# Reshaping a minibinder for bacterial S-adenosylmethionine decarboxylase proenzyme

The binder covers the edge and one face of a β-sheet in bacterial S-adenosylmethionine decarboxylase proenzyme, along with part of a neighbouring helix. This 63-residue minibinder pairs its first strand with the sheet's edge and lays its first helix across the face. All structures and binding changes here are computed, not measured in a laboratory.

Target sequence: MKVLGRHVLTEFYDCNNTVLDSVHQIQEYMEQAARAGGATIIQSVFHTSRPHGVSGVVVIAESHLAIHTWPAYGYAAIDLFTGGEGVDPWRVYAYLKDKLGAGQVSTMEMKRGQLDMPDGEITNKPSGH

Starting binder: EPSIDKFIRRSKGMLEAAAKAYPDDTEVFLLLEEKEGGETVRATADMTLKQLKAKMKRVLAEQ

Structure prediction before any mutation:
Amino acid sequence: MKVLGRHVLTEFYDCNNTVLDSVHQIQEYMEQAARAGGATIIQSVFHTSRPHGVSGVVVIAESHLAIHTWPAYGYAAIDLFTGGEGVDPWRVYAYLKDKLGAGQVSTMEMKRGQLDMPDGEITNKPSGH
Amino acid sequence: EPSIDKFIRRSKGMLEAAAKAYPDDTEVFLLLEEKEGGETVRATADMTLKQLKAKMKRVLAEQ
Repeated sequence: MKVLGRHVLTEFYDCNNTVLDSVHQIQEYMEQAARAGGATIIQSVFHTSRPHGVSGVVVIAESHLAIHTWPAYGYAAIDLFTGGEGVDPWRVYAYLKDKLGAGQVSTMEMKRGQLDMPDGEITNKPSGH
Repeated sequence: EPSIDKFIRRSKGMLEAAAKAYPDDTEVFLLLEEKEGGETVRATADMTLKQLKAKMKRVLAEQ
């Protein structure tokens, strides 16, 4: 049961366009970034996006790491959600910043507490009506 | 030069979505990095979403 978590949203700008358009390099870098952060990789899925770019996800024991790239704009959007232990999102981010060659980065980390309701789930919304 | 105001203007949509979806007391850390002729320059802020909402209101009203 995860009551606390961290959600890190990162936008990378001015990246290496050739890297952003390579599904193989993006998959390798994403998997290695997850390992650099201390994550245990379960599975990953990556594919080319239309008309260019890569979309993918690395499923980790604690959550996930996802990416979308837009090579024509030198831009990549990445999100990481983790249960708050054993995974260091800043190591993930630093690895990817370097490998993608990002010139500008905007990152927001949100620290998450417990959910509104532990069992009923329906806090401010009627159920079953 | 990087600033949190620039972060807010550039990433308004992401920040508004987070502010709507998460409790006001959620702690956030913002980091904006830019390369300026090979040099990395940073701006950071630690705040709650409540504080971020207030700052966004001021920054975006200045546009």

Each variant is compared with the parent sequence, meaning the best design so far. Replacements are always in the binder.

## Variant 1

Problem: Could F7Y, E27V and F29D cost the binder some of its grip?

Solution: Yes, the predicted grip loosens. In the parent sequence, helix residue F7 rests on target S106 and T107, while strand residues E27 and F29 form a salt bridge with target K111 and cover target W90, respectively. The variant cannot be placed reliably. Losing the charge pair or the aromatic contact could matter, but no replacement is isolated.

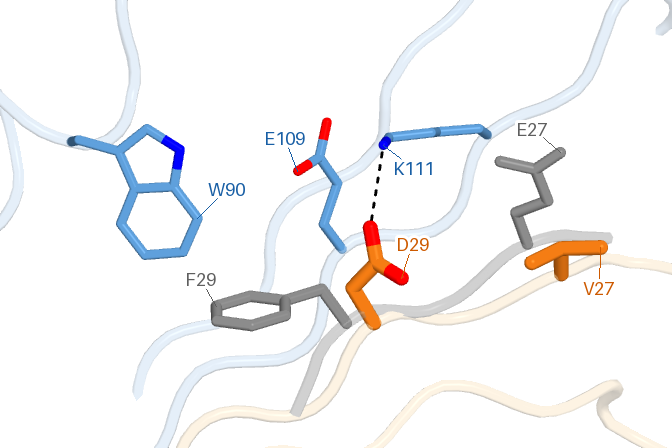
F29D and E27V near target W90, E109 and K111, with old side chains gray, new ones orange and target residues blue. In every panel, a dashed line is a polar contact in that particular model; the description keeps to bonds found in a majority of the models.

## Variant 2

Problem: Give a verdict on F7N, R10W and L30K: tighter, looser or the same binding?

Solution: Far looser, by prediction, with no dependable binding position. Binder F7 and L30 originally lie against the target's edge strand, and R10 hydrogen-bonds to target Q104. Making two nonpolar side chains polar plausibly hurts, especially with lysine beside target M108.

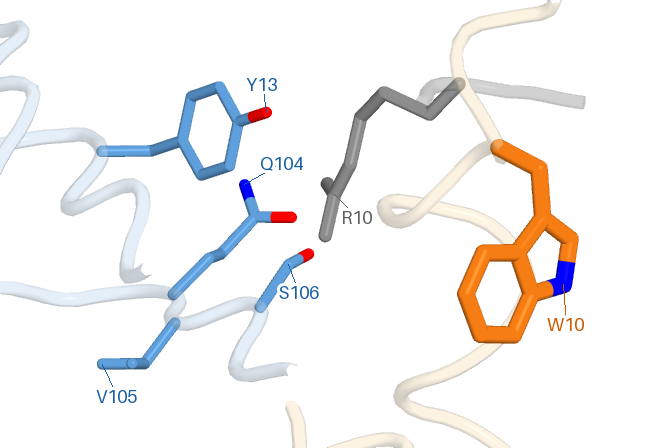
R10W laid onto the parent's pose, near target Y13, Q104, V105 and S106.

## Variant 3

Problem: Rate S11Y with E33I as positive, negative or null for affinity.

Solution: Strongly negative, the prediction suggests. Binder S11 had hydrogen-bonded to target E11, and binder E33 had engaged target Y93 and K97. The new geometry is uncertain, but tyrosine may crowd the helix contact, and isoleucine cannot supply glutamate's side-chain hydrogen bond or salt bridge.

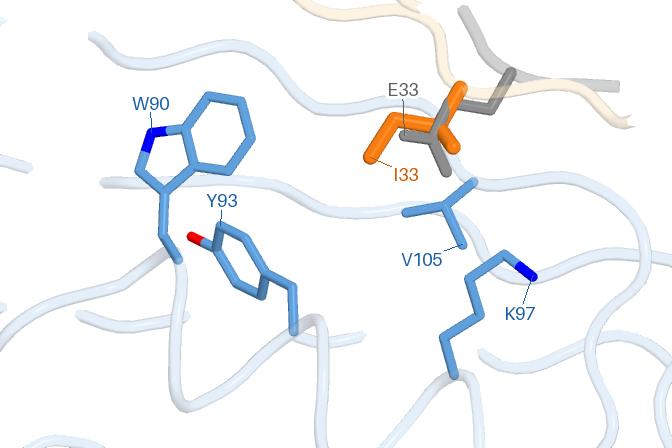
E33I near target W90, Y93, K97 and V105.

## Variant 4

Problem: Could S11Q with L31F weaken the binder's hold?

Solution: Yes, the modelled hold weakens. Both replacements enlarge interface side chains, one facing target E11 and the other target Y93. Crowding is a reasonable guess, though no trustworthy structure emerges to support it.

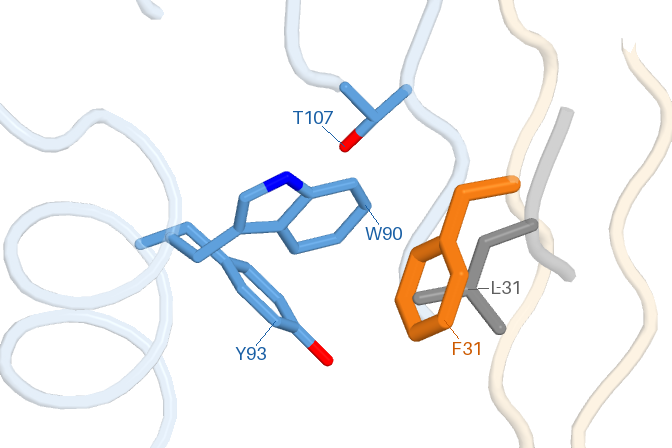
L31F near target W90, Y93 and T107.

## Variant 5

Problem: Do M14V and T26I make binding tighter, looser or the same?

Solution: About the same is predicted, so the parent sequence stays. Helix position 14 keeps target L9 but trades M108 for E11, and loop residue I26 settles against target K111. Binder R10 gains a salt bridge to target D14, while binder S11 loses its hydrogen bond to target E11. Gains and losses may cancel.

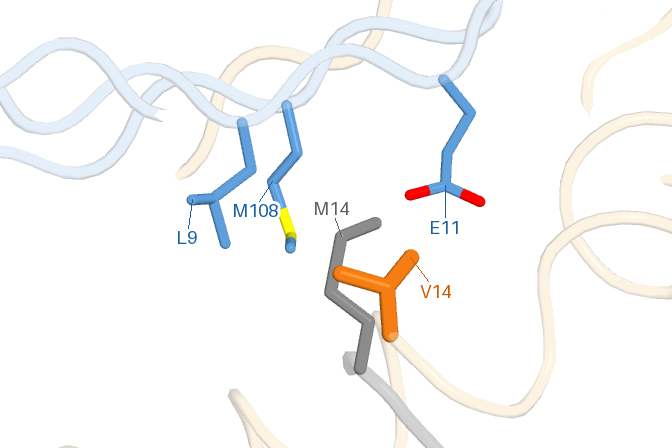
M14V near target L9, E11 and M108.

## Variant 6

Problem: Is R10K with E27Y positive, negative or null for affinity?

Solution: Strongly negative in the computation, which finds no convincing arrangement. Lysine keeps the charge but may not reproduce arginine's contacts with target Y13 and Q104. Tyrosine cannot form the salt bridge to target K111. Either could contribute.

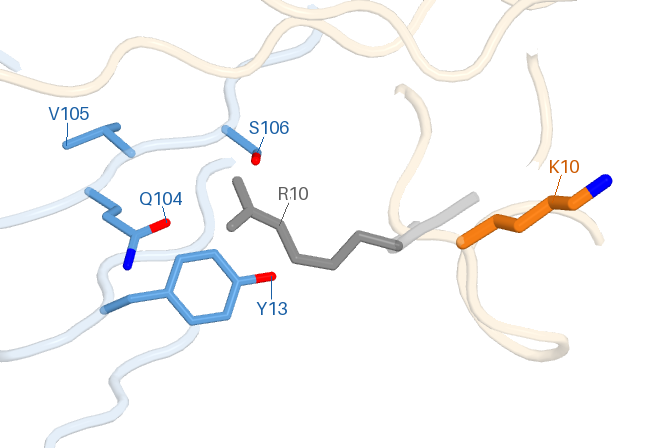
R10K laid onto the parent's pose, near target Y13, Q104, V105 and S106.

## Variant 7

Problem: Could T26A cost the binder some grip?

Solution: No, the predicted grip tightens, and T26A joins the parent sequence. This loop position only grazes target M110, before and after. Elsewhere, binder Y22 comes to rest against target H7, while binder E27 loses its salt bridge to target K111. The benefit may be indirect, through an adjustment of the loop.

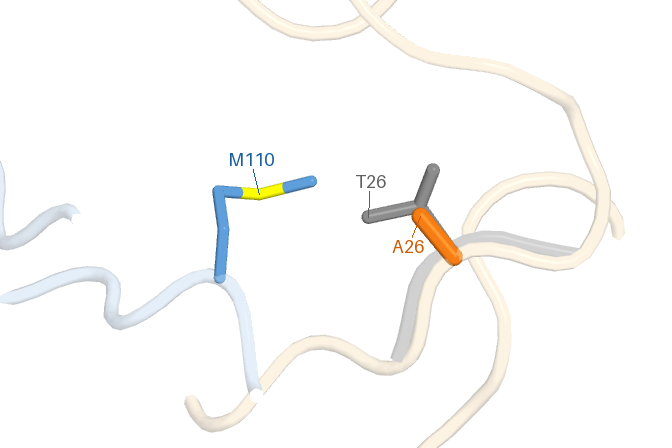
T26A near target M110, with the old binder laid onto the new pose.

## Variant 8

Problem: Give a verdict on F7M: tighter, looser or the same?

Solution: Far looser, as modelled. A flexible side chain replaces the rigid ring lying on target S106 and T107. With the variant's position uncertain, contacts cannot explain the size of the loss in this parent sequence.

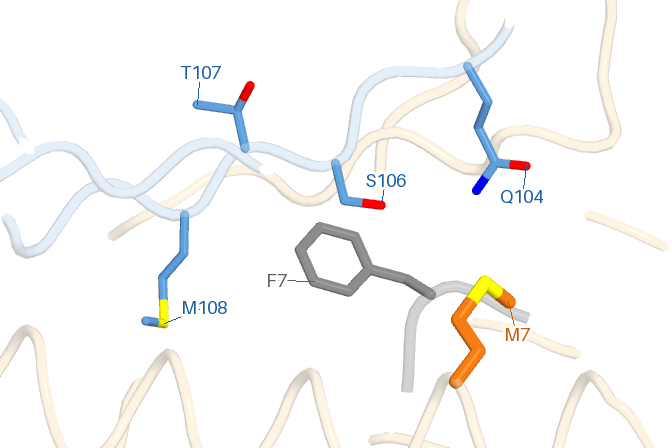
F7M laid onto the parent's pose, near target Q104, S106, T107 and M108.

## Variant 9

Problem: Rate E34R as positive, negative or null for affinity.

Solution: Negative, by prediction. This strand position leans on target Q104 with either side chain, so the contacts leave the result unexplained. The charge reversal may be unfavorable.

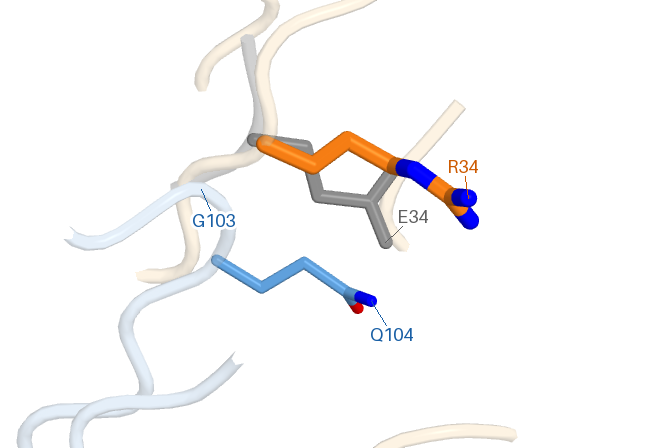
E34R near target G103 and Q104.

## Variant 10

Problem: Could E27T loosen the binder's grip?

Solution: Yes, a looser grip is expected. Position 27 keeps the parent's hydrogen bond to target Q114 but loses its backbone hydrogen bond with target K111. This end of the strand pairing may be fraying.

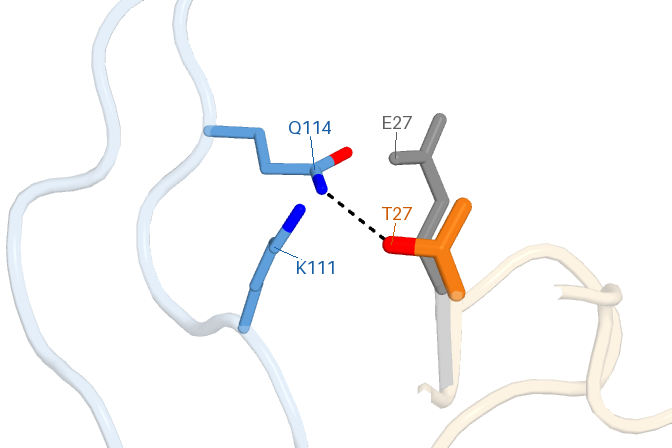
E27T near target K111 and Q114.

## Variant 11

Problem: What is the verdict on A18L, Y22S and E34T: tighter, looser or the same?

Solution: Far looser in the prediction, without a reliable placement. Leucine may overfill the space where helix residue A18 meets target M108, and serine lacks the ring that binder Y22 sets against target H7 and M110. E34T also shortens the side chain beside target Q104. Their shares cannot be separated.

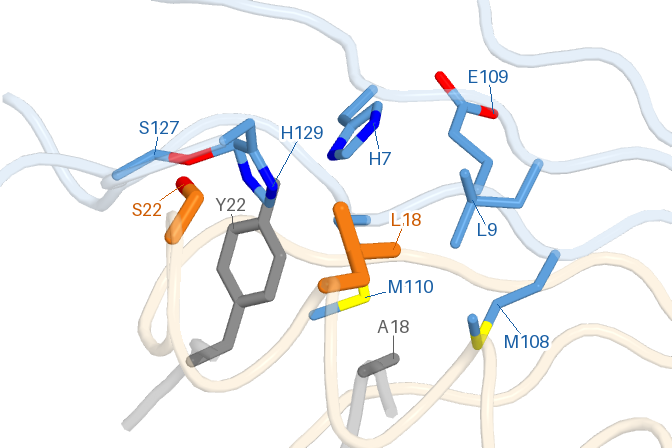
Y22S and A18L laid onto the parent's pose, near target residues including H7, L9, M108 and M110.

## Variant 12

Problem: Is L49M positive, negative or null for affinity?

Solution: Roughly null, as computed, and it is not kept. On the binder's second helix, leucine has no lasting target contact, whereas methionine just brushes target M108 and M110. Binder V28 loses its contact with M110, perhaps offsetting any benefit.

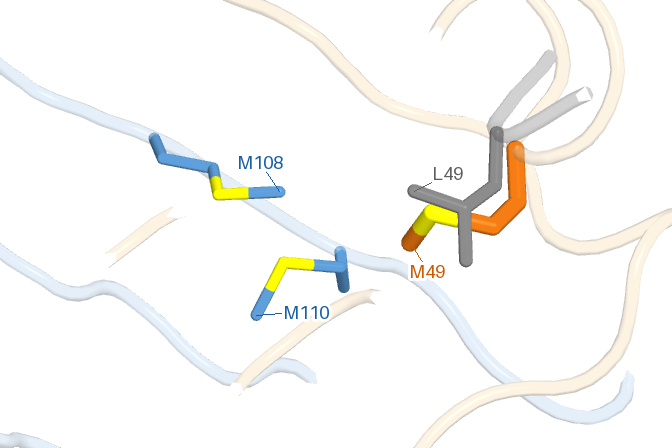
L49M near target M108 and M110.

## Variant 13

Problem: Could F7M, A26T and L49M together cost the binder some grip?

Solution: No, the modelled grip tightens, and all three are carried forward. Binder M7 retains the contacts with target S106 and T107, restored T26 rests on target M110, and M49 reaches target M108. Binder M14 gains contact with target S106, though binder V28 loses M110.

Separately, F7M fares far worse, L49M changes little, and threonine at 26 trails alanine. The replacements therefore appear to depend on one another, perhaps by reseating the binder slightly.

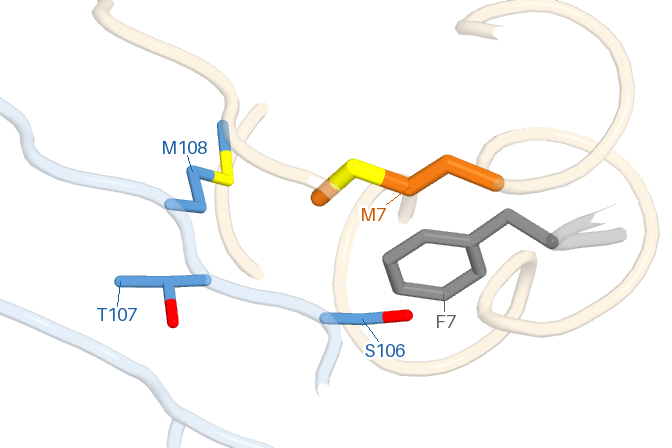
F7M near target S106, T107 and M108.

## Variant 14

Problem: Give a verdict on L32F with V41G: tighter, looser or the same?

Solution: Tighter, by prediction, and both enter the parent sequence. Where leucine met only target S106, strand residue F32 spreads across Q104, V105 and S106. Binder R10 adds a backbone hydrogen bond to target Y13, and binder L31 reaches target W90. The broader ring is a plausible cause, although position 41, on the second strand and without steady target contact, could act indirectly.

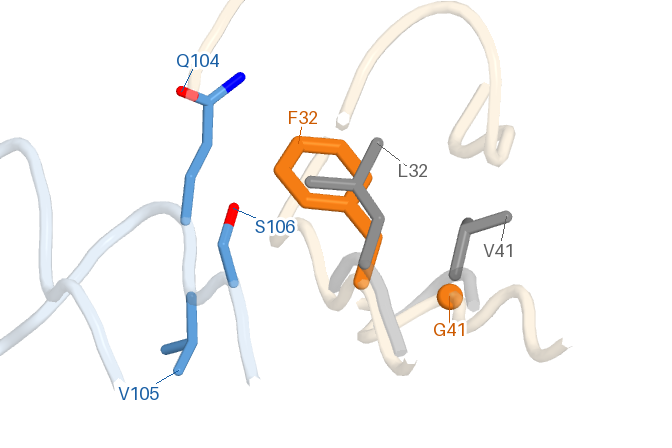
L32F and V41G, with target Q104, V105 and S106.

## Variant 15

Problem: Rate L30D, E34S and K35L together as positive, negative or null for affinity.

Solution: Strongly negative, as modelled, with the binding position unresolved. Aspartate probably suits nonpolar target M108 poorly, and serine may fall short of the hydrogen bond that binder E34 makes to target Q104. Binder K35 bonds to target G103 through its backbone, so that replacement is harder to interpret.

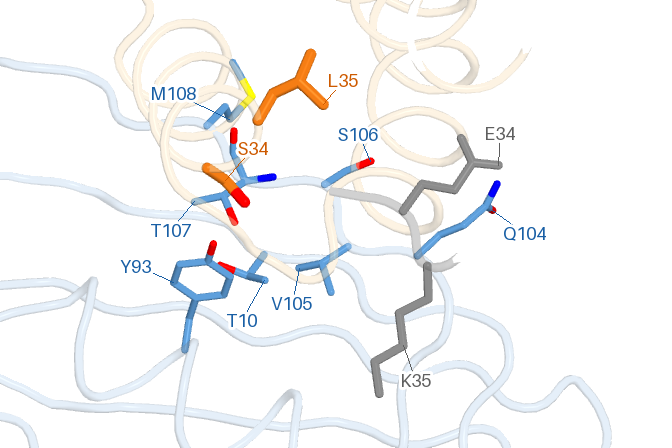
K35L and E34S laid onto the parent's pose, with target residues including Y93, Q104, V105 and S106.

## Variant 16

Problem: Could Y22G, F32L and K35Q weaken the binder's hold?

Solution: Yes, the predicted hold weakens greatly, and the binder shifts. Position 22 loses target H7 and M110, position 32 keeps only target Q104, and binder A18 loses M110 as well. Binder Q35 preserves the backbone bond to target G103, so the two missing rings seem the likelier causes.

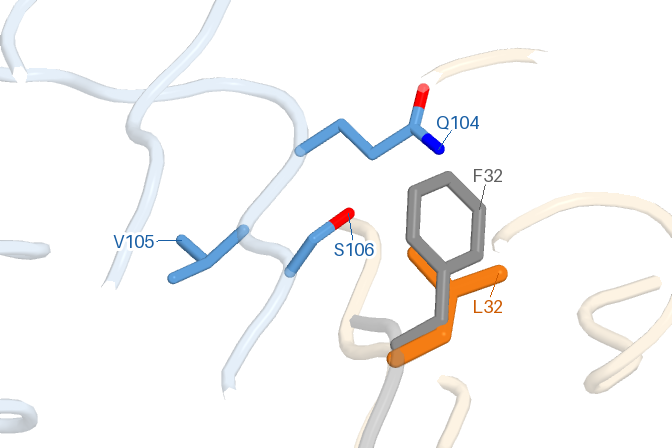
F32L near target Q104, V105 and S106.

## The final design

Variant 14 is the best overall and is predicted to bind far better than the start. It carries F7M, L32F, V41G and L49M, with threonine back at position 26.

Final sequence: EPSIDKMIRRSKGMLEAAAKAYPDDTEVFLLFEEKEGGETGRATADMTMKQLKAKMKRVLAEQ

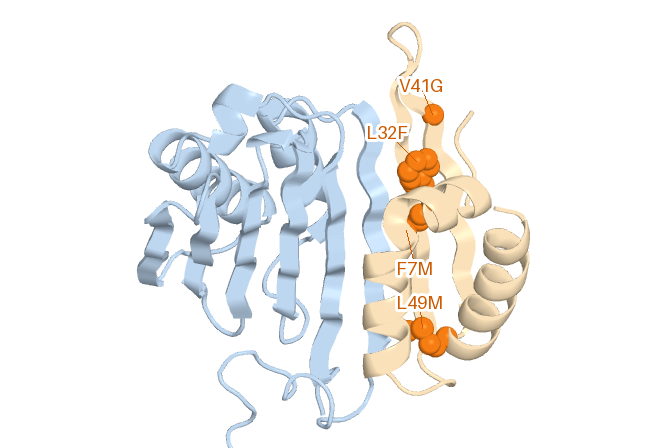
The whole final complex, with the target pale blue, the binder pale orange and side chains that differ from the start as orange spheres.

## What does this target want from a binder?

The predictions favor a strand whose backbone, at binder positions 27, 29, 31, 33 and 35, pairs with target K111, E109, T107, V105 and G103. Its side chains are best matched to their neighbours: nonpolar F29 and L31 for the target's W90 and Y93 patch, L30 for target M108, aromatic F32 across target Q104 to S106, and acidic E33 for target K97. Glutamate also outperforms threonine at 27 and arginine at 34.

On the sheet's face, they favor binder R10 and small, polar S11 near target Y13 and E11. Nonpolar binder residues M14, L15 and A18 cover the target's L9, M108 and M110 patch, and binder Y22 offers a ring and a hydrogen bond to target H7. Methionine at binder position 7 is favored only in combination with T26 and M49.

The predictions disfavor variants that put charges at binder positions 29 or 30, enlarge 11 or 18, or remove the ring at 22, although each of these warnings comes from replacements made in groups.